Biochemist: The target is the putative pre-16S rRNA nuclease of Brucella melitensis biotype 2: MATAEIEEIPALLKPGQTVAGLDLGTKTIGLAVSDLGLSFAHPRPVIKRVKFTIDAQVLLKALETDKVGVIVIGLPMNMDGTAGPRVQATRAFVRTMQPLTDLPFVFWDERLSTVAAERALIGMDVSRGKRADRIDSAAAAFILQGALDRLHMMRRNDYDAG

The starting binder is a nanobody, numbered sequentially: DVQLVESGGGLVQAGGSLRLSCAASGFTFIFSNMYWGRQAPGKGREWVSDIGTITDSTYYASSVKGRFTISRDNAKNTLYLQMNNLKPEDTALYYCVKFWLDNDYEMNEVWGQGTQVTVSS

Where do they meet?

Structural biologist: The binder's CDR3 loop lies between the target's Arg49 to Asp55 stretch and the helix carrying Ala92 and Arg95, while CDR2 gathers around that Arg95. All the structures and effects we discuss are a model's predictions, plausible but unmeasured.

Biochemist: Binder Tyr59 hydrogen-bonds to target Arg91, and binder Phe99 rests on target Ala92 and Arg95. Is predicted binding weaker or stronger with tyrosine 59 to aspartate and phenylalanine 99 to glutamine?

Structural biologist: Weaker, so the start remains our reference, the best design so far. Asp59 forms a salt bridge with Arg91 and Gln99 hydrogen-bonds to Arg95, but binder Ser57 loses its bonds to Arg95. The new polar contacts may not repay the lost aromatic packing.

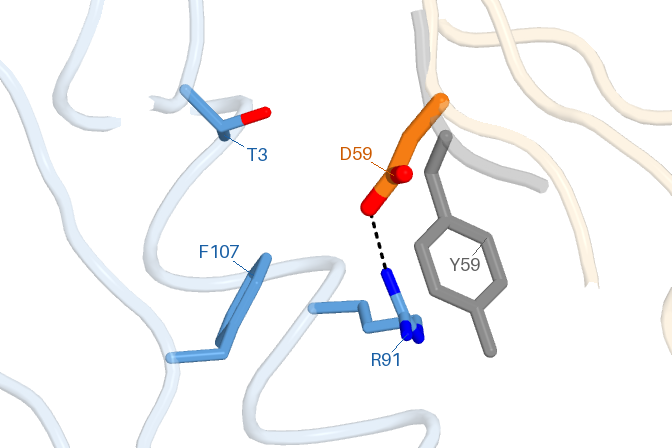
Tyrosine 59 to aspartate near target Arg91, with the old side chain gray, the new orange and target residues blue. These views use one predicted model apiece and draw its polar contacts as dashes; a bond that most other predictions lack is treated as absent in the text.

Biochemist: Binder Asn103 touches target Lys51 and hydrogen-bonds with Phe52 and Thr53. Any predicted penalty from asparagine 103 to aspartate?

Structural biologist: None, and no bonus either, so the reference stays. Aspartate keeps the same contacts, probably because it has a similar shape and some of the bonding uses only backbone.

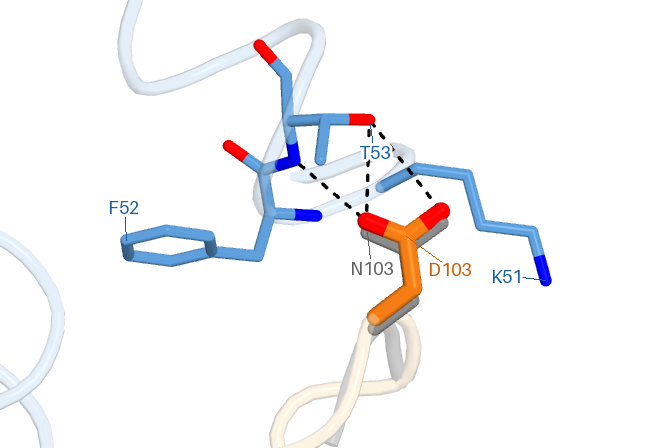
Asparagine 103 to aspartate beside target Lys51, Phe52 and Thr53.

Biochemist: Does tyrosine 59 to glutamine, replacing the ring against target Arg91, improve modelled binding?

Structural biologist: Yes, and this variant becomes the reference. Gln59 leaves Arg91 and settles against target Thr3 and Phe107. A flexible, neutral side chain may fit there more easily.

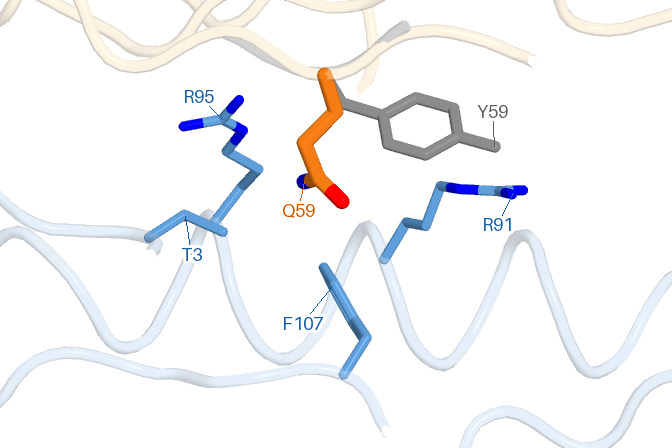
Tyrosine 59 to glutamine among target Thr3, Arg91, Arg95 and Phe107.

Biochemist: Take phenylalanine 99 to glutamine, at the target helix, with asparagine 103 to aspartate, by target Phe52. Do you expect a better or a worse binder?

Structural biologist: A far worse one, with no reliable placement on the target. Since Asp103 alone is neutral in the starting design, suspicion falls on losing the Phe99 ring.

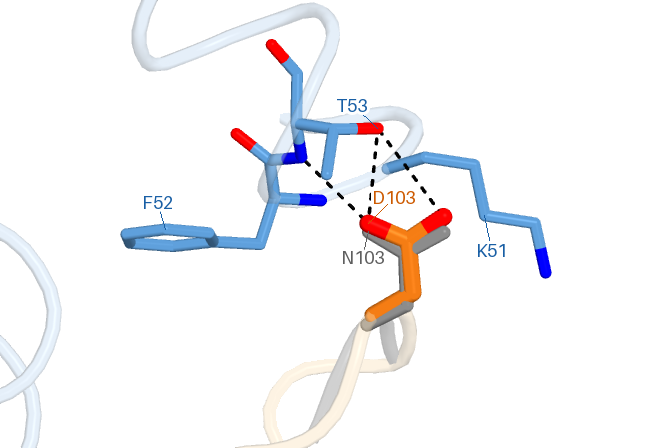
Asparagine 103 to aspartate, one mutation of the pair, with target Lys51 to Thr53.

Biochemist: At those same contacts, is binding predicted weaker or stronger with phenylalanine 99 to glutamate and asparagine 103 to aspartate?

Structural biologist: Much weaker, and again the binding geometry is uncertain. Glutamate could in principle pair with target Arg95, but charge seems a poor substitute for the ring.

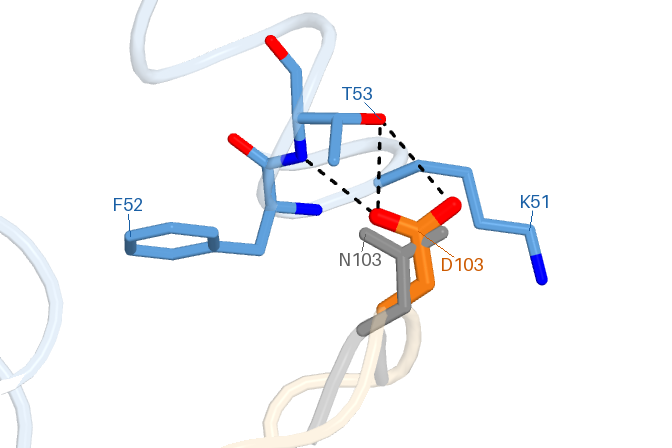
Target Lys51, Phe52 and Thr53 around the asparagine 103 to aspartate mutation.

Biochemist: Binder Ile51 only grazes target Arg95. Any computed penalty from isoleucine 51 to tryptophan?

Structural biologist: Yes, a large one, and no trustworthy complex emerges. So slight a contact doesn't explain it; perhaps tryptophan's bulk distorts the base of CDR2.

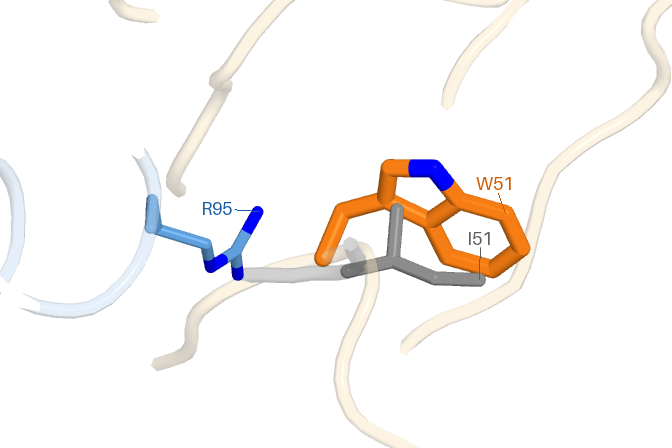
Isoleucine 51 to tryptophan near target Arg95.

Biochemist: Binder Met107 lies against target Gln88 and Ala92. Does methionine 107 to valine, with asparagine 103 to aspartate beside target Phe52, improve predicted binding?

Structural biologist: Yes, and both mutations join the reference. Asp103 preserves its predecessor's contacts, while Val107 sits on target Ala89 and Ala92. A compact hydrophobic group plausibly suits those small alanines, though this variant doesn't isolate valine.

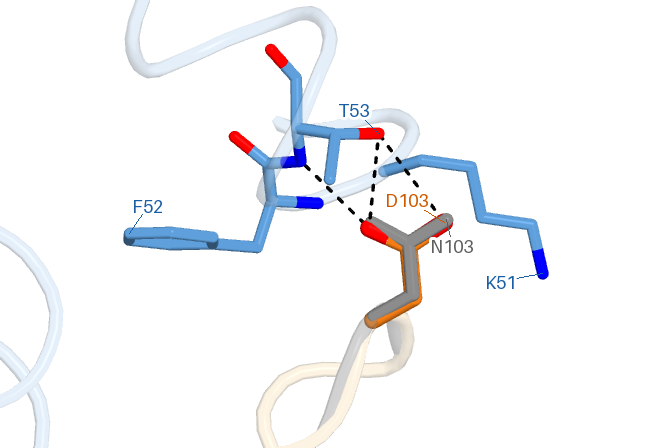
Asparagine 103 to aspartate facing target Lys51, Phe52 and Thr53.

Biochemist: Would phenylalanine 99 to glutamate alone, removing the ring from target Ala92 and Arg95, give a better or a worse predicted binder?

Structural biologist: A far worse one. Glu99 merely brushes target Gln88 and Ala92, and binder Asn33 and Ser57 each lose an interaction with Arg95. New contacts elsewhere don't compensate, which suggests that the ring anchors this region.

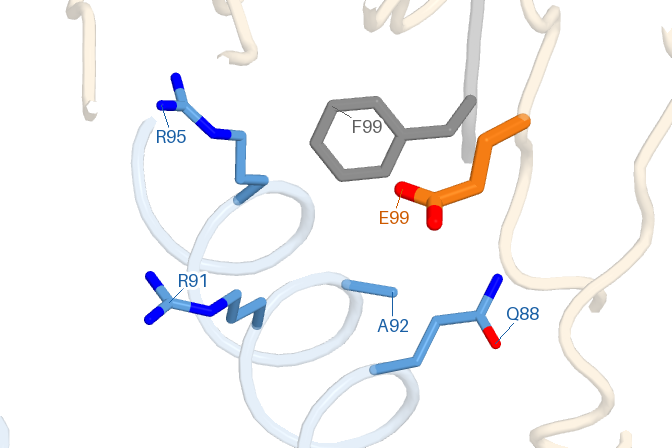
Phenylalanine 99 to glutamate beside target Gln88, Arg91, Ala92 and Arg95.

Biochemist: Binder Val107 covers the target's two alanines, while binder Asn108 has no lasting contact. Weaker or stronger with valine 107 to methionine and asparagine 108 to phenylalanine?

Structural biologist: Weaker, by prediction. Met107 trades target Ala89 for Gln88, and Phe108 finds no steady partner. CDR3 also loses some packing on target Lys51 and Thr53, so either mutation may unsettle the loop.

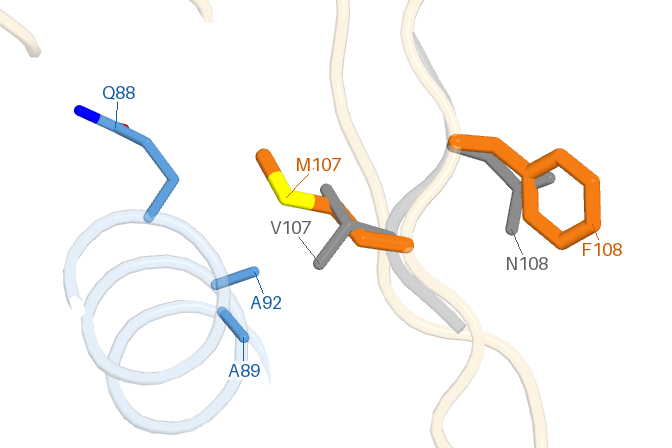
Valine 107 to methionine and asparagine 108 to phenylalanine near target Gln88, Ala89 and Ala92.

Biochemist: Binder Gln59 touches target Thr3 and Phe107, and binder Phe99 still meets the helix. Any expected penalty from glutamine 59 to tyrosine with phenylalanine 99 to glutamine?

Structural biologist: Yes, a heavy one, leaving no dependable arrangement to inspect. It undoes an earlier gain and removes the apparent anchor, so both mutations may contribute.

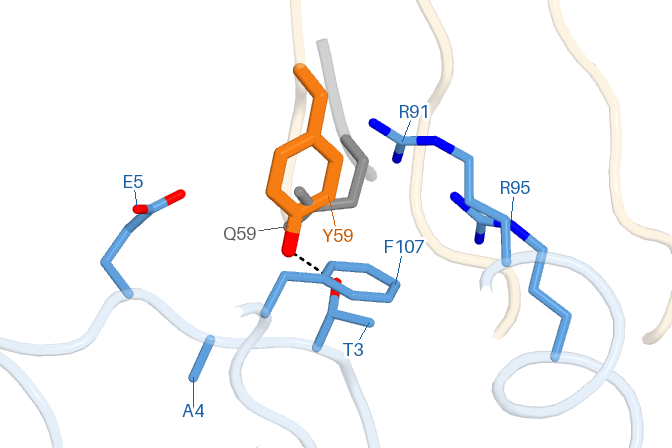
Glutamine 59 to tyrosine among target Thr3, Arg91, Arg95 and Phe107.

Biochemist: Binder Ile54 leans on target Pro99, and binder Asp56 has no stable target partner. Do isoleucine 54 to lysine and aspartate 56 to glycine improve computed binding?

Structural biologist: Yes, and both enter the reference. Neither new residue holds onto the target, so contacts don't explain the gain. Glycine might ease the CDR2 turn, or the more positive charge might help.

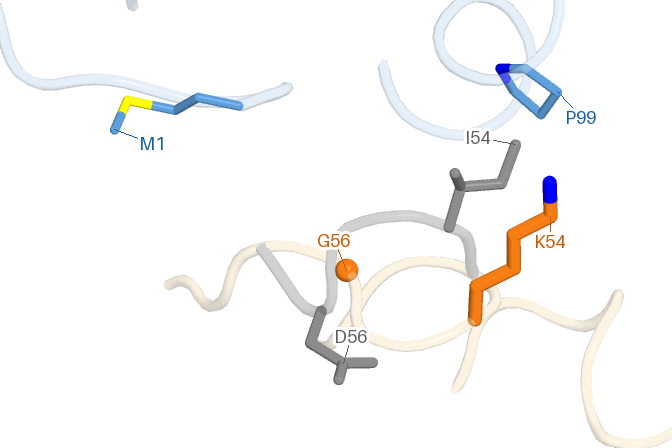
Isoleucine 54 to lysine and aspartate 56 to glycine, with target Met1 and Pro99.

Biochemist: Binder Gly52 hardly reaches target Arg95. Does glycine 52 to aspartate make a better or a worse binder?

Structural biologist: A much worse one in the model. Asp52 gains a salt bridge to Arg95 and a hydrogen bond to target Thr3, but the binder shifts. Its Asp50 loses the existing salt bridge to Arg95, and its Ser57 loses a backbone bond there. Aspartate probably has too little room.

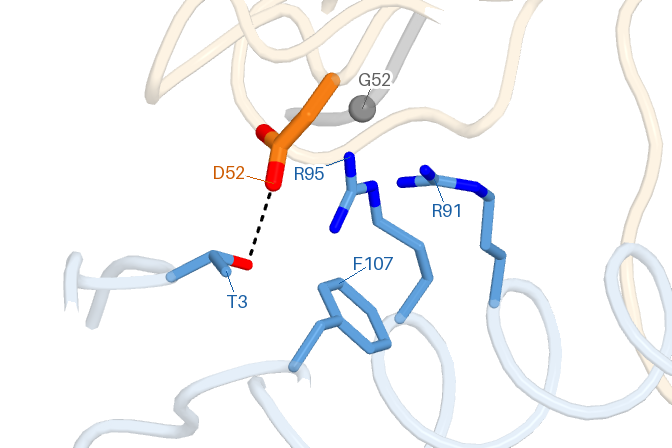
Glycine 52 to aspartate near target Thr3 and Arg95, with the old binder laid onto the new pose.

Biochemist: Binder Leu101 nestles among target Phe52, Ala92, Phe93 and Thr96, and binder Asp103 bonds to target Phe52 and Thr53. Weaker or stronger with leucine 101 to phenylalanine and aspartate 103 to tryptophan?

Structural biologist: Predicted far weaker, without a credible bound position. Larger side chains may overcrowd this snug patch, but I can't separate their effects.

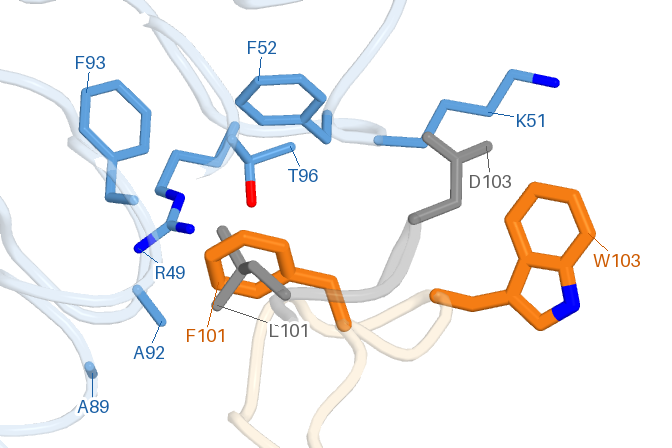
Leucine 101 to phenylalanine and aspartate 103 to tryptophan near target Lys51, Phe52, Ala92 and Phe93.

Biochemist: Any modelled penalty from glutamine 59 to tyrosine alone, where the binder meets target Thr3 and Phe107?

Structural biologist: Yes, a penalty. Tyr59 keeps those neighbors, adds target Arg95 and hydrogen-bonds to the backbone of target Phe105. The added contacts don't explain the loss, but it agrees with the earlier preference for glutamine.

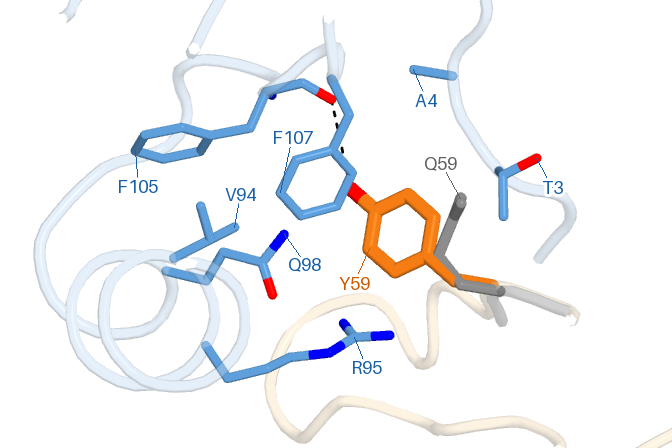
Glutamine 59 to tyrosine beside target Thr3, Arg95, Phe105 and Phe107.

Biochemist: Binder Ser57 hydrogen-bonds to target Thr3 and Arg95. Does serine 57 to aspartate, with valine 107 to methionine over the target alanines, improve predicted binding?

Structural biologist: No, it makes it slightly worse. Asp57 adds a salt bridge to Arg95 and a hydrogen bond to target Gln98. Met107 again gives up target Ala89, and binder Tyr105 loses target Lys51. Poorer CDR3 packing may outweigh the polar gains, though neither mutation is isolated.

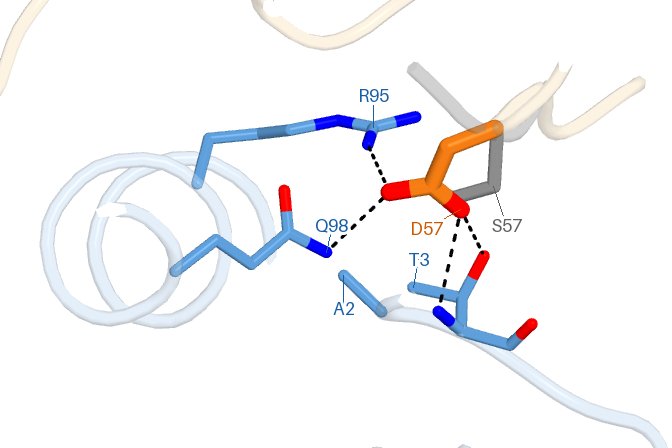
Serine 57 to aspartate among target Ala2, Thr3, Arg95 and Gln98.

Biochemist: Binder Tyr105 contacts target Arg49, Lys51, Phe52 and Phe93 and hydrogen-bonds to Asp55, while binder Asp103 holds target Phe52 and Thr53. Better or worse with aspartate 103 to valine and tyrosine 105 to tryptophan?

Structural biologist: Neither; predicted binding stays comparable, and the reference stands. Val103 keeps the backbone pairing with Phe52 but loses the other hydrogen bonds. Trp105 retains tyrosine's contacts and reaches target Leu24 and Ile29, so gains and losses may cancel.

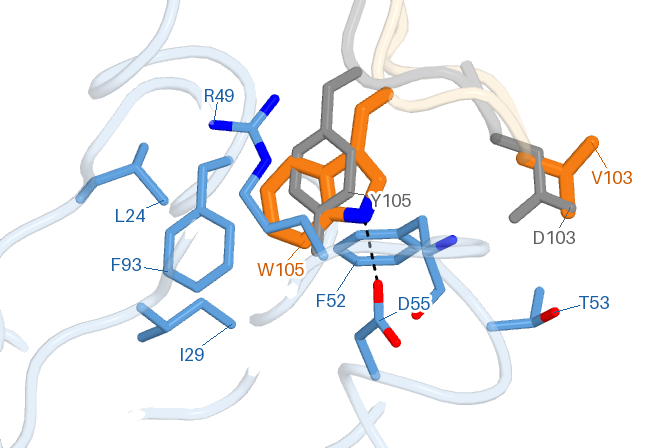
Aspartate 103 to valine and tyrosine 105 to tryptophan near target Leu24, Ile29, Phe52 and Asp55.

Biochemist: Which design comes out best overall?

Structural biologist: The one carrying Lys54, Gly56, Gln59, Asp103 and Val107. It has a confidently modelled interface and is predicted to bind far better than the start: DVQLVESGGGLVQAGGSLRLSCAASGFTFIFSNMYWGRQAPGKGREWVSDIGTKTGSTQYASSVKGRFTISRDNAKNTLYLQMNNLKPEDTALYYCVKFWLDDDYEVNEVWGQGTQVTVSS

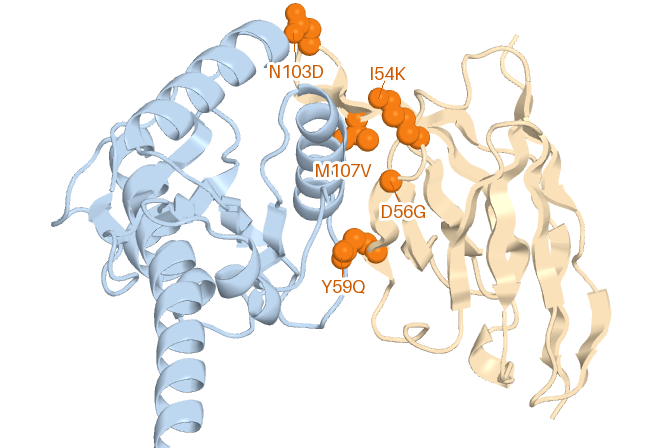
The final complex, with the target pale blue, the binder pale orange and side chains that differ from the start as orange spheres.

Biochemist: So what does this target want from a binder?

Structural biologist: The predictions favor hydrophobic packing on its helix, from the binder's aromatic Phe99, medium-sized Leu101 and compact Val107. Beside these, they favor backbone pairing from binder position 103 to target Phe52, and an aromatic hydrogen-bond donor at 105 facing target Asp55. In CDR2, the favored design holds target Arg95 with acidic Asp50 and small, polar Ser57, keeps glutamine at 59, and carries Lys54 with Gly56.

They disfavor glutamine or glutamate at binder position 99, tryptophan at 51, enlarging 101 and 103 together, and aspartate at 52, where a new salt bridge comes at the cost of an existing one.